Nanobody variants against a MORN repeat-containing protein

The target is a MORN repeat-containing protein from Paenibacillaceae, possibly a single domain of it.

Target sequence: MSMQNGLGTEYYPSGRVRYVGEFKDGIYHGTGKVYWETNGILMYEGELKDGDFNGHGTSYFSDGRLCHKGMFKDGRPSFQ

Starting nanobody, numbered sequentially along the chain: EVQLLESGGGEVQPGGSLRLSCAASGFIFSRYLQSWYRQAPGKQREWVSTILVSGRTFYAESVKGRFTISRDNAKNTLYLQMSSLRAEDTAVYYCAAGRGPGVAFLRLYGGLADYWGQGTLVTVKP

Co-folded model of the target and the binder:
Amino acid sequence: MSMQNGLGTEYYPSGRVRYVGEFKDGIYHGTGKVYWETNGILMYEGELKDGDFNGHGTSYFSDGRLCHKGMFKDGRPSFQ
Amino acid sequence: EVQLLESGGGEVQPGGSLRLSCAASGFIFSRYLQSWYRQAPGKQREWVSTILVSGRTFYAESVKGRFTISRDNAKNTLYLQMSSLRAEDTAVYYCAAGRGPGVAFLRLYGGLADYWGQGTLVTVKP
């Protein structure tokens, strides 16, 4: 089983794009974009670590409205 | 072939404890988040608990303080320690795995799993 490092694309089982961005050892890392499966709209753009939102980024609801812009830690907005 | 196989279900008295296990194969376990879900007769499947790739854990309000999710990456096994069981905990329990970043934040507890087990029945006697 090959290890993904650097830029790549991962798909949902449906074939729709899930993630475009950096990987470290097959795990989302660095910077990237995550997409909603149901409609293909951007869910998140920004920094990732350990496969989840971490660092500076912007998240969106599935209708495209801004949800949070700023810091994230372990997949959740970080206000401190 | 991806496989998730739950075990450890059974009958228990109110207030009792059970430990569920989920053995995984066919994917790199440590690169996925894992979750437990349950489905009571006649009800929709509901989310119970999730452990992220990072190891951070989340619980449905109805089980907080009573259930503990954990895993052993070396054994490719997910666990759910259940205590203080109540009749309303009676359900078929499923394990699931996915890549789903932001699952806990975006409240996508029921929809982002890539793989599912077949379930194990927990019955809490009246």

All structures and binding effects here are model predictions, so experiments might show something different.

How does the nanobody's R99K variant compare with the incumbent, the starting design, in predicted affinity? It falls short. R99 in CDR3 packs against target E10 and R18, forms a salt bridge with E10 and hydrogen-bonds to the backbone of target G26. With lysine, the model finds no reliable binding arrangement. Lysine keeps the charge, so the site probably also needs arginine's broad guanidinium group, which can bond to several partners at once.

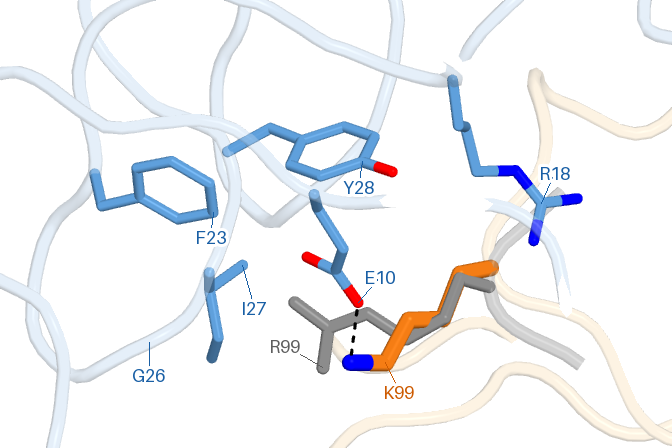
R99K, with the old side chain in gray, the new one in orange, and target residues including E10, R18 and G26 in blue. These views use one predicted model apiece and draw its polar contacts as dashes; the description keeps to bonds found in a majority of the models.

Is G102D a predicted gain, loss or wash? A loss. The backbone of G102 in CDR3 hydrogen-bonds to target D52, whereas the aspartate variant cannot be placed with confidence. A carboxylate next to D52 would likely be repelled, and the loop may also need glycine's flexibility.

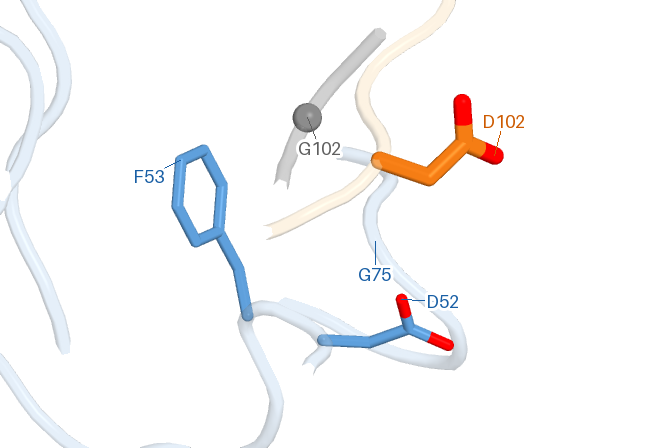
G102D beside target D52, F53 and G75.

Does R99Y help or hurt modelled binding? It hurts. The nanobody gives up the arginine that links it to target E10 and G26, and its placement becomes uncertain. Tyrosine cannot form a salt bridge, and since lysine also falls short, both the charge and the shape of arginine seem to matter.

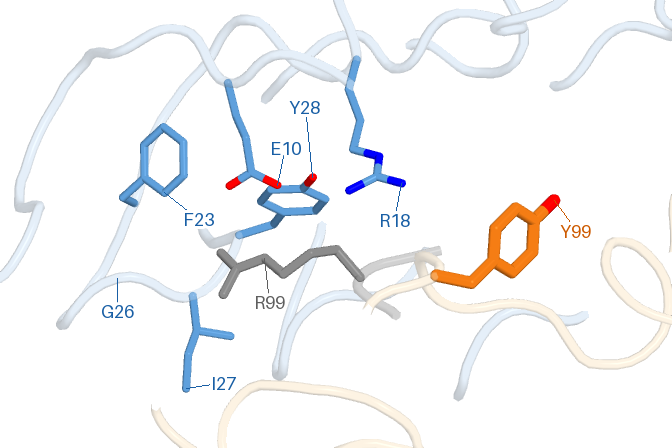
R99Y laid onto the earlier design's pose, near target E10, R18 and G26.

Does S30R weaken the predicted interaction? No, it tightens, and this variant becomes the incumbent. S30 in CDR1 has no lasting contact with the target, while arginine forms a salt bridge with target D25. The longer, positive side chain appears to pick up an acidic partner that serine leaves unused.

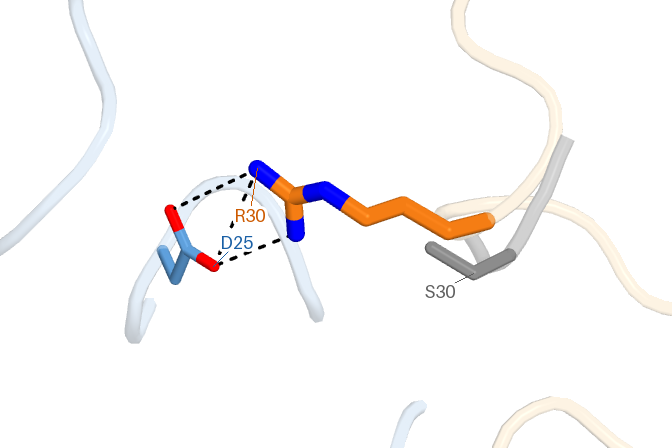
S30R beside target D25.

How does S54R compare with the incumbent, which carries S30R? Its predicted affinity is lower. S54 in CDR2 rests against target D50, and the arginine variant has no well-defined docking position. An acidic neighbor is thus no guarantee that arginine will help, perhaps because there is little room here.

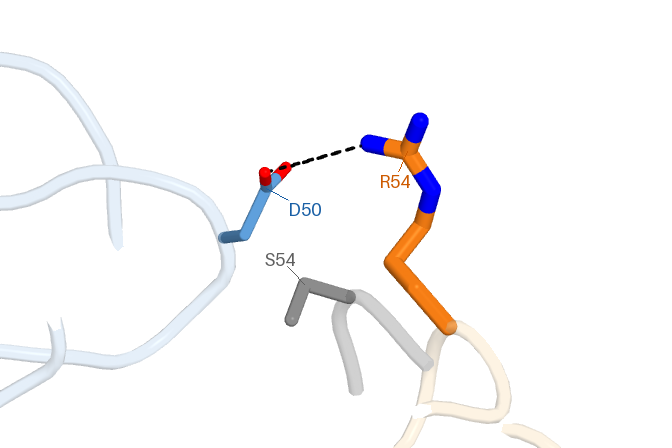
S54R beside target D50.

Gain, loss or wash for D114E? A predicted loss. D114 in CDR3 lies against target P13 and forms a salt bridge with target R18. Glutamate does both as well, so the contacts do not explain the result.

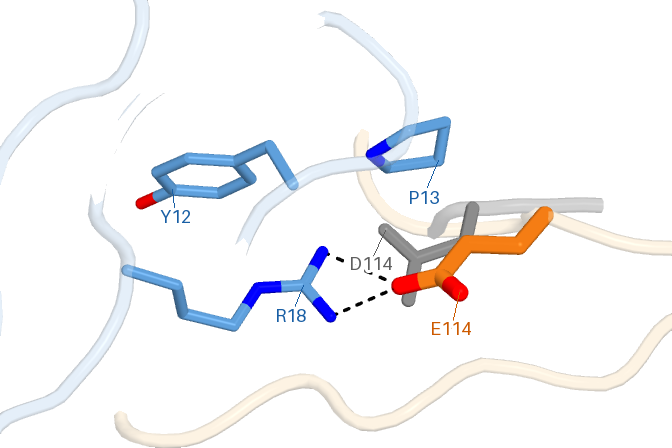
D114E with target Y12, P13 and R18.

Is Y109D expected to hurt or help binding? Neither, and the incumbent keeps its tyrosine. Y109 in CDR3 only grazes target W36, and aspartate makes no persistent contact, while binder P101 gains packing against target M43. Position 109 seems too peripheral for even this sharp change in chemistry to matter much.

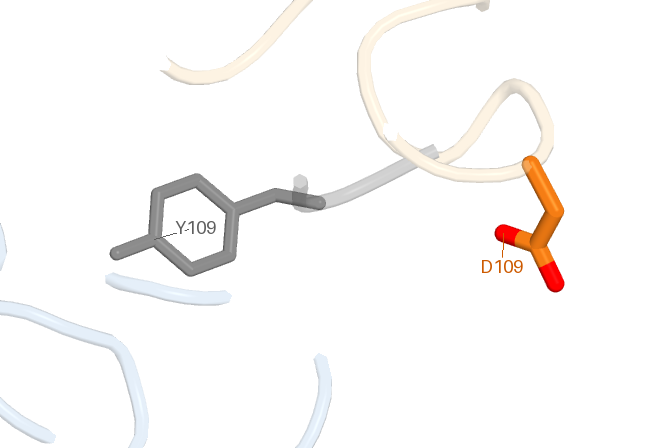
Y109D, with the old binder laid onto the new pose and no target residue close enough to draw.

Does G100S loosen the nanobody's hold on the target? No, the modelled interaction strengthens, and G100S joins S30R in the incumbent. G100 in CDR3 brushes target Y28, G51 and D52, whereas serine lightly contacts target Y12 and R18. Binder F105 also stops packing against target F53. These contacts do not clearly account for the gain, though a small polar side chain may steady the loop.

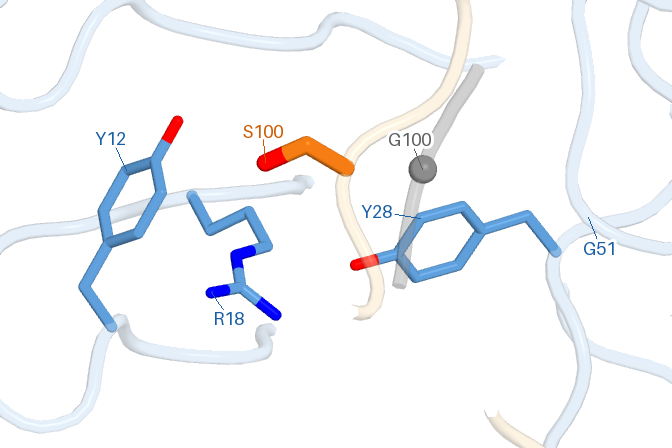
G100S among target Y12, R18, Y28 and G51.

How does V53N measure up to the incumbent in computed affinity? It falls far short. V53 in CDR2 packs against target I27 and D50, and with asparagine no convincing complex emerges. Valine's branched hydrocarbon suits the nonpolar I27, while a polar amide would probably shed water there without enough hydrogen bonding in return.

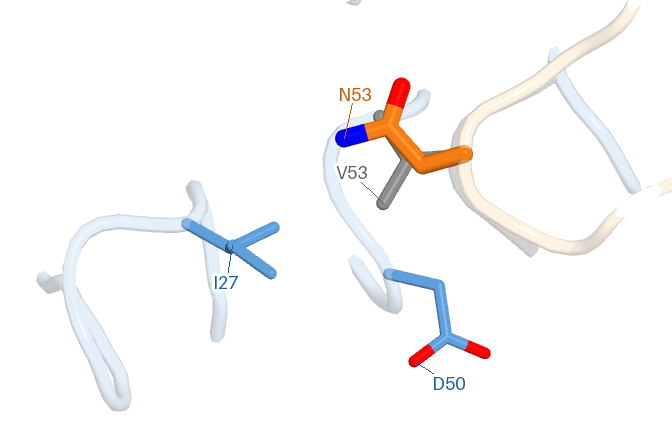
V53N beside target I27 and D50.

Does P101S come out as a gain, a loss or a wash? A loss, the model predicts. P101 in CDR3 nestles among target Y28, V34, D52 and F53. Serine trades that packing for hydrogen bonds to D52. Elsewhere, binder G102 loses its backbone bond to D52, and binder F105 and L106 lose their packing against target P77 and W36, respectively. The new polar bonds apparently cannot replace a nonpolar ring that fills this patch and may hold the neighboring loop in place.

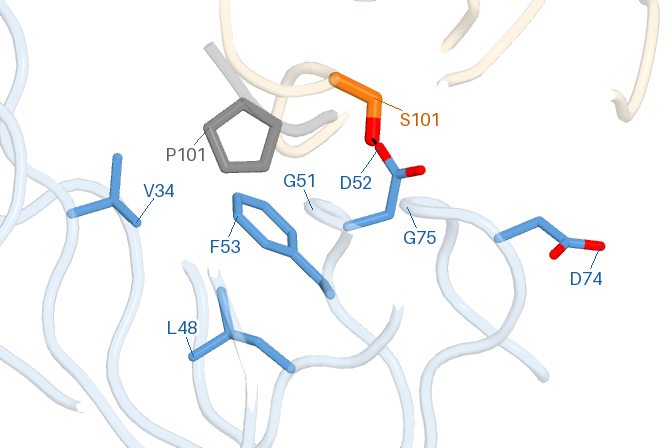
P101S among target residues including V34, D52 and F53.

With S30R+G100S in place, does D114E hurt or help? It hurts predicted binding badly. Glutamate keeps the salt bridge with target R18 but this time loses the packing against target P13. Binder F58 and F105 also lose contact with target R76, although a like-charge encounter between binder R56 and R76 disappears too. The extra methylene may shift how the nanobody sits, and both tests suggest that aspartate's shorter reach fits better.

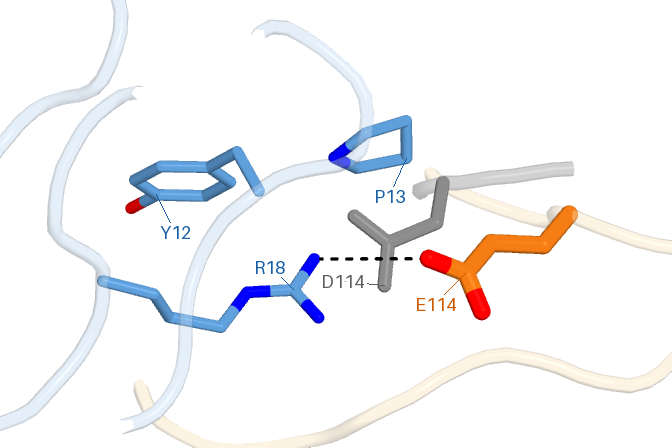
D114E near target Y12, P13 and R18.

Does S100K weaken the modelled interaction? Yes, greatly. S100 sits at the edge of target Y12 and R18, and the lysine variant yields no trustworthy arrangement. A long, positive side chain would plausibly crowd this spot and repel R18, problems that neither glycine nor serine poses.

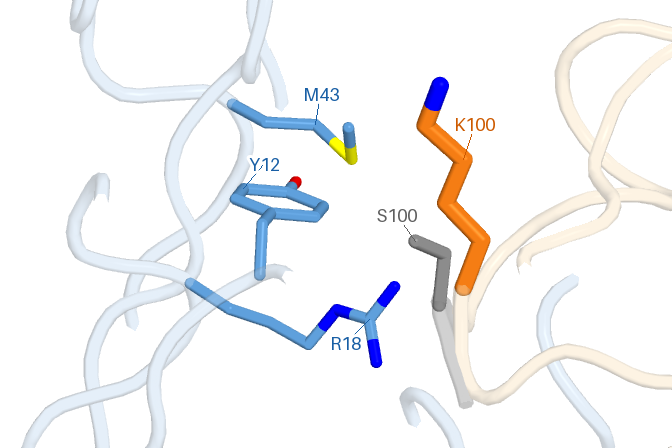
S100K with target Y12, R18 and M43.

Where does P101T stand against the incumbent in predicted affinity? Below it. Threonine retains proline's packing against target Y28, V34 and F53, but not D52. Binder R56 and R99 are no longer close to the like charges of target R76 and R18, respectively, yet this does not rescue the variant. Threonine may mimic part of proline's nonpolar surface without supplying its backbone rigidity.

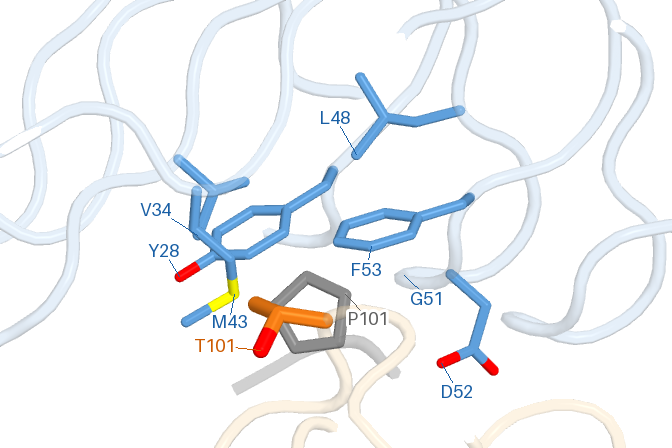
P101T among target residues including Y28, V34, D52 and F53.

Is A104T a gain, a loss or a wash? A predicted gain, so the incumbent becomes S30R+G100S+A104T. A104 in CDR3 has no consistent target partner, while threonine lightly touches target D74 and R76, and binder L106 gains packing against target F53. Threonine's hydroxyl suits those charged neighbors, but the touch is so light that the benefit may come instead from better seating of the loop.

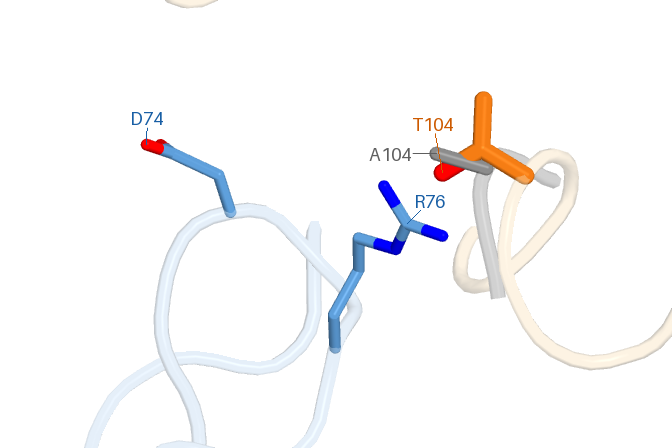
A104T beside target D74 and R76.

Does P101I help or hurt computed binding? It hurts severely. Where proline packs against target Y28, V34, D52 and F53, isoleucine merely skims G51, D52 and F53. Binder S100 gains a hydrogen bond to target D52, but binder F105 loses its packing against target R76 and P77, as does binder L106 against target F53. With serine, threonine and isoleucine all trailing, the site seems to favor proline's compact, rigid ring over hydrophobicity alone.

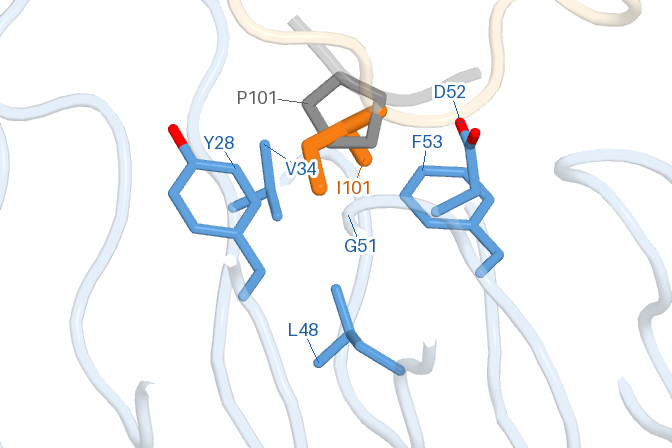
P101I among target residues including Y28, G51, D52 and F53.

Is S54F expected to weaken the interaction? Yes, by a wide margin. Serine fits against target D50, whereas phenylalanine leaves the nanobody's position unresolved. Since arginine also does worse here, bulk is the likely shared problem, and a nonpolar ring beside a carboxylate may add to it.

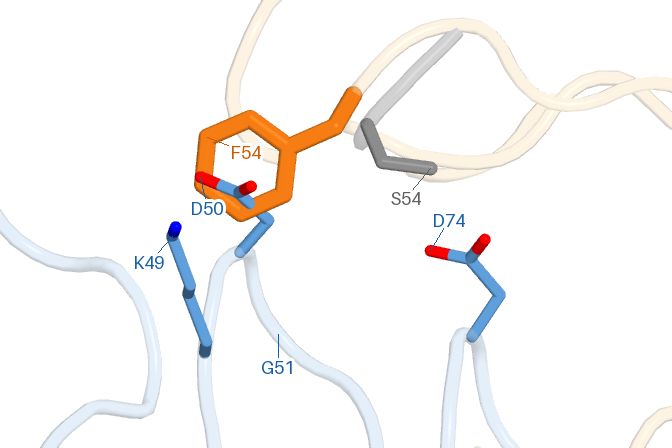
S54F laid onto the earlier design's pose, near target K49, D50, G51 and D74.

The best design overall is S30R+G100S+A104T. It is predicted to bind far better than the starting nanobody, and its interface is modelled with moderate confidence.

Final sequence: EVQLLESGGGEVQPGGSLRLSCAASGFIFRRYLQSWYRQAPGKQREWVSTILVSGRTFYAESVKGRFTISRDNAKNTLYLQMSSLRAEDTAVYYCAAGRSPGVTFLRLYGGLADYWGQGTLVTVKP

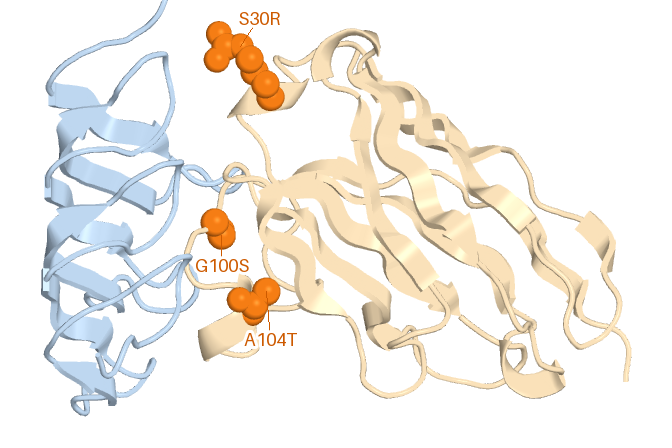
The whole final complex, with the target in pale blue, the binder in pale orange and the side chains of S30R+G100S+A104T as orange spheres.

The predictions favor a binder whose CDR3 lays nonpolar side chains over the target's aromatic and hydrophobic surface. Binder P101 sits among target Y28, V34, D52 and F53, next to binder G102, whose backbone bonds to D52. Binder F105 covers target C67, R76 and P77, while binder L106 and L108 meet target W36 and M43, although these three binder positions are not tested by mutation. Charged anchors appear to need a particular shape as well as the matching charge: arginine at 99 for target E10, and aspartate at 114 for target R18. Small hydroxyl-bearing residues are favored at 100 and 104, with S100 hydrogen-bonding to target R18 in the final model.

In the other loops, the modelled interface pairs binder R30 and R31 with target D25 and binder R56 with target D74, and the predictions prefer a nonpolar valine at 53 against target I27 and a small serine at 54 against target D50. They argue against bulk at binder position 54, a polar amide at 53, a long positive side chain at 100 and an acid at 102, and against replacing R99, P101 or D114, even with swaps as conservative as R99K and D114E.